A threonine on a short helix lay at the heart of the site examined here, on a VapC9 PIN-like domain-containing protein. Around it, another helix, a strand and a loop completed the surface facing the binder, a nanobody. All structures and effects described below were predicted by computation, and none was checked at the bench.

Target sequence: MEVSWLGVYQGLDSGLRKCKVLLDSSVLLQVYDGVDVISLINDELGNCEYYVLDCILTELSGIAGRSYGFRGRAATLALEYIRRYNVGVISISSHPKCSGDESIINFFISREDLRKEFIVATNDDELKKELLRLGIKVVTWWASKFKYVLLYP

Starting nanobody, numbered sequentially rather than by an antibody scheme: AVQLQASGGGFVQPGGSLRLSCAASGFTFDPVNMGWFRQAPGKEREFVSAIYLIVGLAYYADSVKGRFTISRDNSKNTVYLQMNSLRAEDTATYYCAALTVNPDDHGDDEYYWGQGTQVTVSS

Folding the sequences together gives this model.
Amino acid sequence: MEVSWLGVYQGLDSGLRKCKVLLDSSVLLQVYDGVDVISLINDELGNCEYYVLDCILTELSGIAGRSYGFRGRAATLALEYIRRYNVGVISISSHPKCSGDESIINFFISREDLRKEFIVATNDDELKKELLRLGIKVVTWWASKFKYVLLYP
Amino acid sequence: AVQLQASGGGFVQPGGSLRLSCAASGFTFDPVNMGWFRQAPGKEREFVSAIYLIVGLAYYADSVKGRFTISRDNSKNTVYLQMNSLRAEDTATYYCAALTVNPDDHGDDEYYWGQGTQVTVSS
């Protein structure tokens, strides 16, 4: 049935909004453990658009270039995963100082308008707490269930 | 000493093409990322494109996506910016930049900048 009695609503409805997920290093490194991150987050949230901050790529690149053994390989595989699935890169017009953990918090401090637009995927307990305190939804790994779970602020 | 040698600028008509190159040398730690920024007179320097060198992951500003392609040579010491379908608004000084990471300290990502090369798109 047409809902035209408020024609303004029809003019304002531009379609469905996809969720946006910002991935951190702790989640991306799970690719090495056989976790198909995007697929499993989609199972929890539905199809979303996926992003990383450029500082996360810099962090992973540093690990991949300098670490031997499993740590370096995990970082390389995470980078290949990002490239293969065309994960969006958000360039923080920054500042040489770039820490993966702090970059996510600083991004949402500077962009309060985006706190309700993004869900952050992270396994870092301190980052989860701070994001929830900022009113940002978090997706995190629940290992015993082999799934991601959505946490609400 | 760290050096970034940029070249390939010039004059071109709208719709034309140019290829910029930037060769890096003198780094203690190889760069993890190399890219291009540009600055038009009276404007702030803006990001154009960059590539993460280990896996060849390239990314672009929205204003150049689909027209510009960044690539690297096999040695990962040189990056190229292929600029197609050039427009008057692409007129700027183009700066090559490289990013290093020292994984052993609280130290920091360091950006290094080359000399600019002029790109002018005019009828």
């Amino acid at each position: 049935m047409e809902v035209s009695w408020l024609g303004v609503y029809q003019g304002l409805d531009s379609g469905l909004r996809k969720c946006k997920v910002l991935l951190d290093s702790s989640v991306l490194l799970q690719v090495y453990d056989g976790v198909d991150v995007i697929s499993l987050i989609n199972d929890e949230l539905g199809n979303c658009e996926y992003y990383v901050l450029d500082c996360i790529l810099t962090e992973l690149s540093g690990i991949a270039g300098r670490s031997y053994g499993f740590r370096g390989r995990a970082a390389t595989l995470a980078l290949e995963y990002i490239r293969r699935y065309n994960v969006g890169v958000i360039s923080i017009s920054s500042h040489p100082k770039c820490s993966g953990d702090e970059s996510i918090i600083n991004f949402f401090i500077s962009r309060e308008d985006l706190r309700k637009e993004f869900i952050v995927a992270t396994n870092d307990d301190e980052l989860k707490k701070e994001l929830l305190r900022l009113g940002i939804k978090v997706v995190t790994w629940w290992a015993s269930k082999f799934k991601y779970v959505l946490l609400y602020p | 000493a760290v050096q970034l040698q940029a070249s390939g600028g010039g004059f071109v008509q709208p719709g034309g093409s140019l290829r910029l190159s930037c060769a890096a040398s003198g780094f203690t730690f190889d760069p993890v990322n190399m890219g291009w920024f540009r600055q038009a007179p009276g404007k702030e320097r803006e990001f154009v494109s960059a590539i993460y060198l280990i896996v060849g992951l390239a990314y672009y500003a929205d204003s150049v996506k689909g027209r510009f392609t960044i690539s690297r040579d096999n040695s990962k010491n040189t990056v190229y910016l292929q600029m197609n379908s050039l427009r008057a608004e692409d007129t700027a000084t183009y700066y090559c930049a490289a990013l290093t990471v020292n994984p052993d300290d609280h130290g920091d990502d360091e950006y290094y900048w080359g000399q600019g090369t002029q790109v002018t798109v005019s009828s």

In the starting complex, the binder's CDR2 lay against the helices and the strand, with Y52 meeting the threonine, target T58. CDR3 reached target T58, R66, P96 and K97. Each mutant was built on and compared with the reference, the best design up to that point.

With Y52H and V55K together in CDR2, the modelled interface deteriorated sharply. Binder Y52 had rested against target L57 and T58, hydrogen-bonding to T58 and the D54 backbone, while binder V55 had touched target L79 and E80. The mutant could not be placed reliably. Either a shorter ring or a charge beside a leucine might have been responsible.

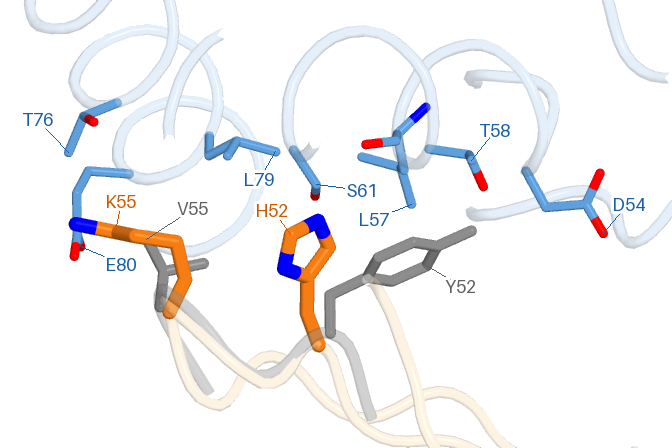
Y52H and V55K laid onto the reference pose near target L57, T58, L79 and E80, with old side chains gray, new ones orange and target residues blue. Here and below, any dashes link polar atoms that lie close in one sampled model; the discussion ignores those that don't recur across predictions.

D109F, in CDR3, was predicted to diminish binding. The aspartate had only grazed target T58, P96 and C98, yet no dependable pose emerged with phenylalanine, suggesting that a small acidic group suited this spot better than a bulky ring.

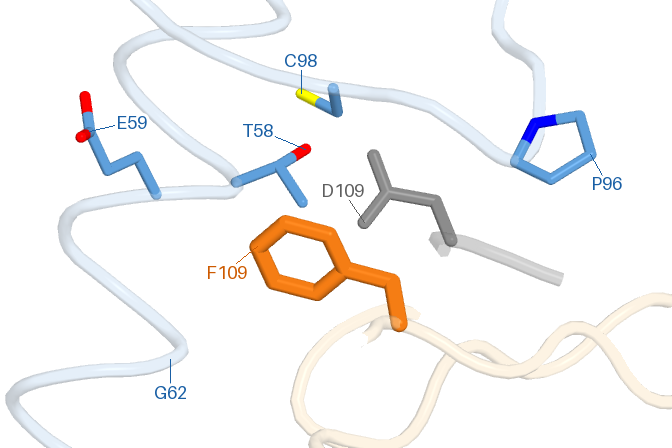
D109F beside target T58, E59, G62, P96 and C98.

The CDR3 mutation G107S improved the modelled interface and was carried forward. Neither residue held a steady contact with the target, but the pose shifted. Binder V101 met target T58 and binder P103 met target G62 and I63, while binder L57 left target I82. Serine is less flexible than glycine and may have acted through the shape of the loop.

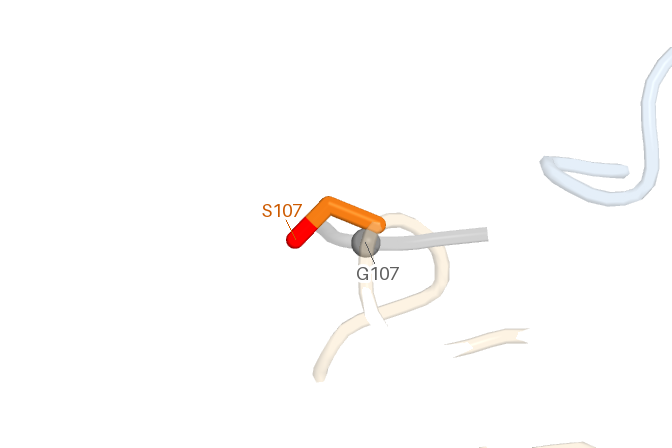
G107S, with no target residue near enough to be drawn.

A large loss of binding was predicted for V55W with L57M. In the reference, these CDR2 residues had lain against target L79 and against target L57 and R83, respectively. The mutant had no trustworthy placement. Tryptophan may have crowded the helix, although its effect could not be separated from that of methionine.

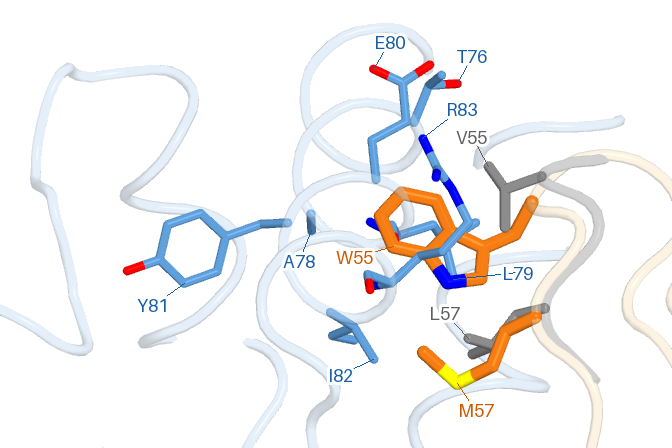
V55W and L57M laid onto the reference pose, near target L79, E80, I82 and R83.

N102P, in CDR3, was predicted to boost binding and joined G107S in the reference. The asparagine had leaned on target R66, whereas proline merely brushed R66 and K97. As the pose shifted, binder D109 gained a salt bridge to target K97, the backbone of binder V55 hydrogen-bonded to target R83, and binder L57 regained target I82. Binder F29 and V101 lost contacts with target R66, and V101 also left target T58. Proline restricts the backbone and plausibly favored a loop shape that made this exchange worthwhile.

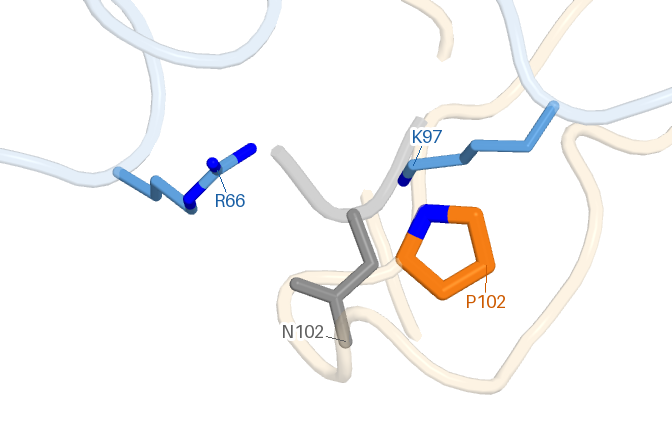
N102P beside target R66 and K97.

When H106D and D109V were combined in CDR3, the modelled interface deteriorated. Binder H106 had lacked a steady partner, but D106 formed a salt bridge with target R66, and the backbones of binder S107 and target C98 became hydrogen-bonded. The valine touched C98 but gave up the aspartate's bond to that backbone and its salt bridge to target K97. The new polar contacts apparently did not repay those lost.

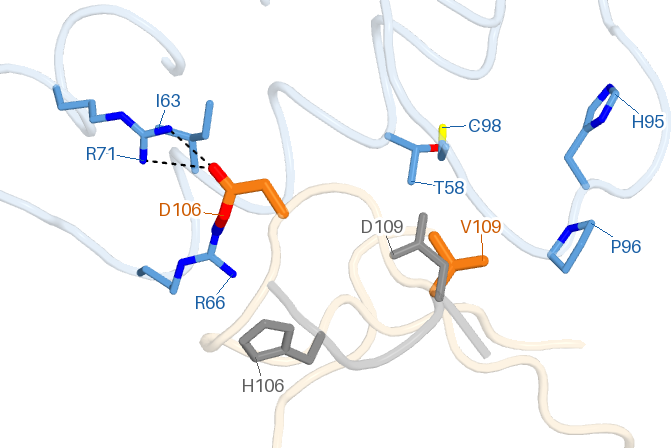
H106D and D109V among target T58, R66, H95, P96 and C98.

V55A lowered predicted binding. Alanine kept the contact with target L79 and the backbone hydrogen bond to target R83, but no longer reached E80. Elsewhere, binder Y52 gained packing against target D54, and the backbone of binder V101 bonded to target R66. The decline despite these gains suggested that valine's fuller coverage of the helix was useful.

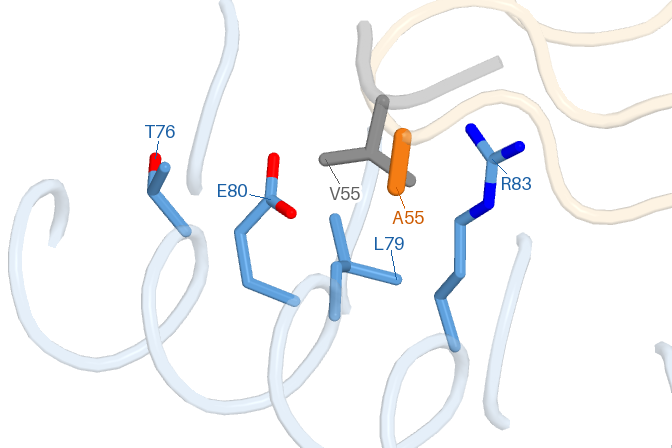
V55A facing target T76, L79, E80 and R83.

The CDR3 pair P103T and Y111F caused the modelled interface to deteriorate greatly. Threonine sat more firmly against target R66 than proline had, and the backbone of binder P102 bonded to that arginine. Phenylalanine skimmed only target S94, where tyrosine had skimmed S93 through H95. The cost may have been indirect, since binder D109 lost both its salt bridge to target K97 and its bond to the C98 backbone. Neither mutation could be blamed alone.

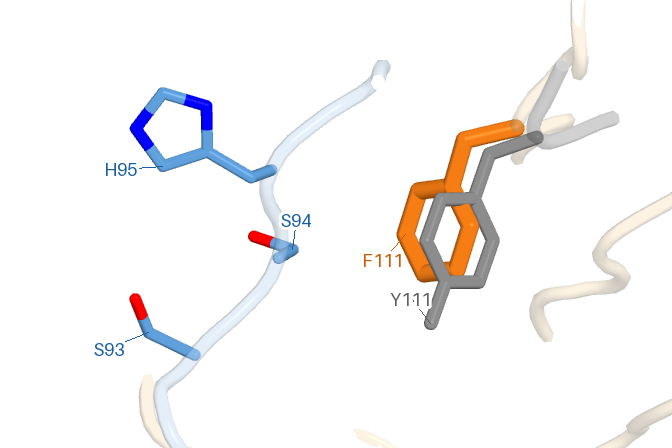
Y111F beside target S93, S94 and H95.

Y52H with L57Y was expected to diminish binding. The nanobody adopted a different pose, in which H52 hydrogen-bonded to target S61 and touched L79, abandoning the tyrosine's hold on target D54, L57 and T58. Binder Y57 still met target L57 but exchanged I82 and R83 for D54 and V89. CDR2 thus found other partners, in what seemed a poorer fit.

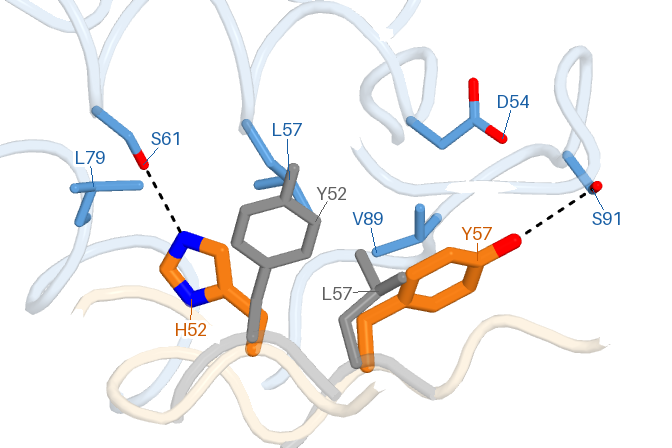
Y52H and L57Y, with the old binder laid onto the new pose, near target D54, L57, S61, L79 and V89.

Predicted binding fell steeply with S107I and Y111A. Binder S107 had made only glancing contact with target K97, as had binder Y111 with target S93 through H95. The mutant yielded no reliable pose, and such light contacts did not explain the size of the loss.

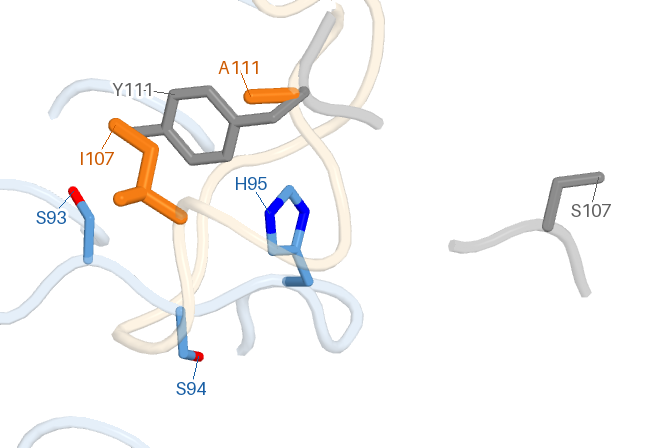
S107I and Y111A laid onto the reference pose, beside target S93, S94 and H95.

For V55I with G56V, the modelled interface deteriorated severely. Binder V55 had engaged target L79, E80 and R83, with the neighboring glycine just reaching R83, and the mutant could not be positioned with confidence. Added bulk against the helix or the loss of glycine's backbone freedom could have disturbed this part of CDR2.

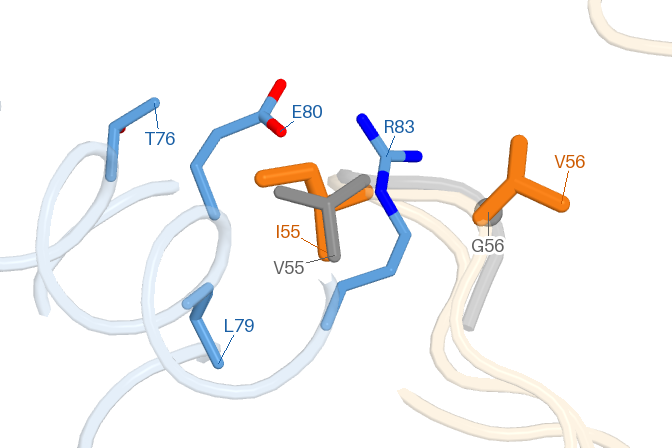
V55I and G56V facing target T76, L79, E80 and R83.

Y52I and Y59Q together were predicted to diminish binding greatly. Binder Y52 had engaged target D54, L57 and T58, and binder Y59 had covered target V89 on the strand. No credible pose remained. Removing both rings, along with the hydrogen-bonding hydroxyl at position 52, probably stripped away much of the support for CDR2.

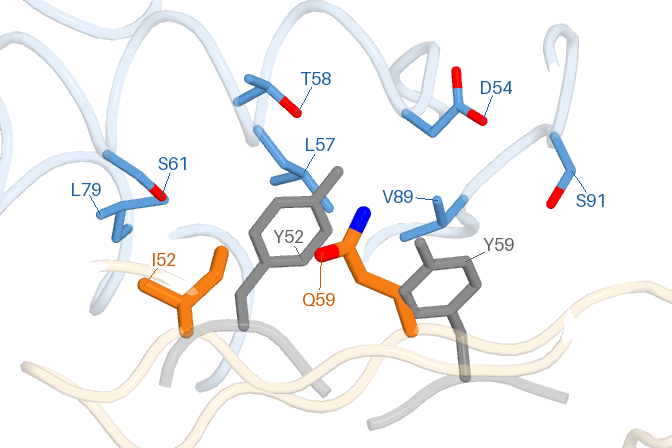
Y52I and Y59Q near target D54, L57, T58, V89 and S91.

P102W brought a large deterioration of the modelled interface. Proline had lightly touched target R66 and K97, while tryptophan found no steady partner. The pose shifted, breaking the backbone bond from binder V55 to target R83 and the polar links from binder D109 to target K97 and C98. This supported the inference that proline served by shaping the loop.

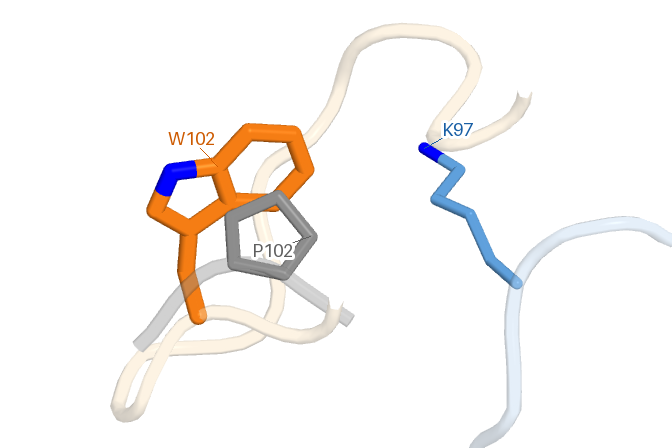
P102W near target K97.

With D109R, computed binding dropped sharply. Arginine lay against target T58, P96 and C98 in a shifted pose, and the backbone of binder V101 bonded to target R66. However, the aspartate's salt bridge to target K97 and its hydrogen bond to C98 were gone. A positive charge was probably ill suited to the vicinity of the lysine.

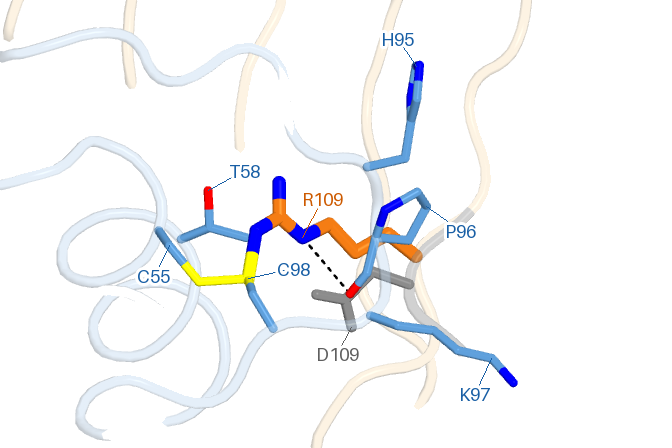
D109R among target T58, H95, P96, K97 and C98.

N33A in CDR1 and L99V in CDR3 together improved the modelled interface, and both entered the reference. Position 33 had no steady target contact before or after, and valine touched target T58 more lightly than leucine had. Elsewhere, binder D105 gained a salt bridge to target R66. The smaller side chains may have let CDR3 settle differently, though their contributions were not separated.

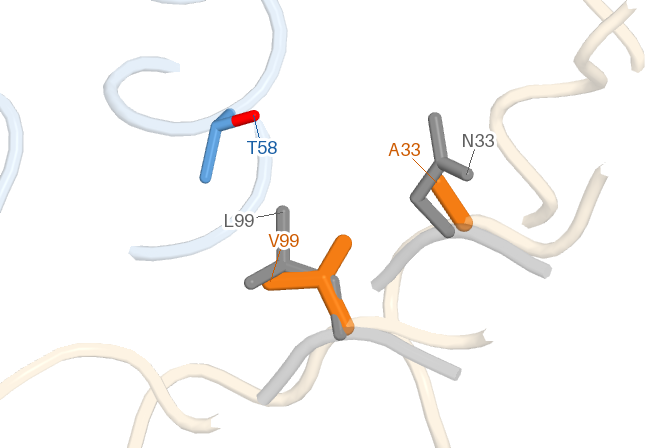
N33A and L99V with target T58.

V101L, in CDR3, was predicted to diminish binding substantially. Valine had sat against target G62, whereas leucine met T58 instead, and binder D108 gained packing and a salt bridge with target K97. A compact side chain may have fitted better over the glycine, although the contacts alone did not account for so large a loss.

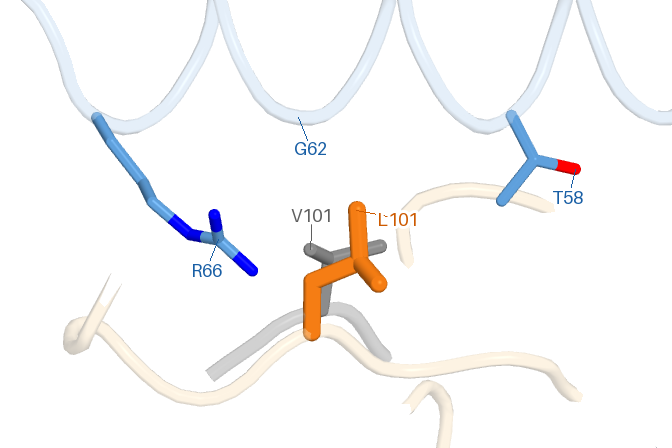
V101L beside target T58, G62 and R66.

The best design of the series carried N33A, L99V, N102P and G107S. Its modelled interface was far better than that of the start and was predicted with moderate confidence.

Final nanobody: AVQLQASGGGFVQPGGSLRLSCAASGFTFDPVAMGWFRQAPGKEREFVSAIYLIVGLAYYADSVKGRFTISRDNSKNTVYLQMNSLRAEDTATYYCAAVTVPPDDHSDDEYYWGQGTQVTVSS

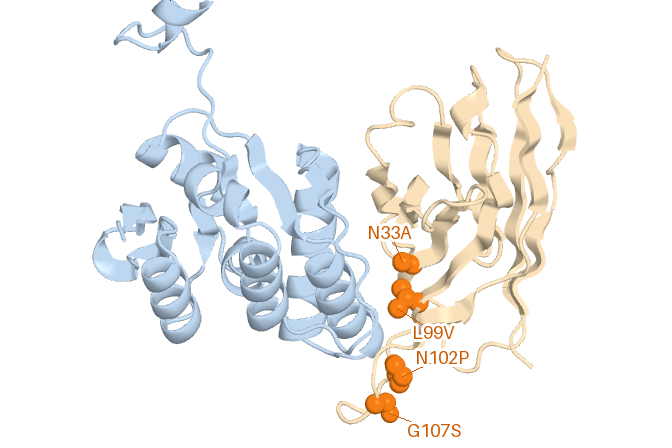
The whole final complex, with the target pale blue, the binder pale orange and the side chains that differ from the start as orange spheres.

Overall, the predictions favored a binder that held the target's helices through CDR2. This meant tyrosine at position 52 to pack and hydrogen-bond at target T58, valine at 55 against target L79 and E80, leucine at 57 against target L57, I82 and R83, and tyrosine at 59 over target V89. Of these positions, only 55 was varied alone. In CDR3, the models preferred valine at 101 over target G62, aspartate at 109 toward the target's K97 and C98, and proline at 102 and serine at 107, probably for loop shape. Smaller residues at 33 and 99 were favored as a pair, accompanied by a salt bridge from binder D105 to target R66. The predictions argued against added bulk at binder positions 55, 56, 101 and 102, against trimming V55 to alanine, and against a hydrophobic or positive residue at 109, even where new contacts appeared elsewhere.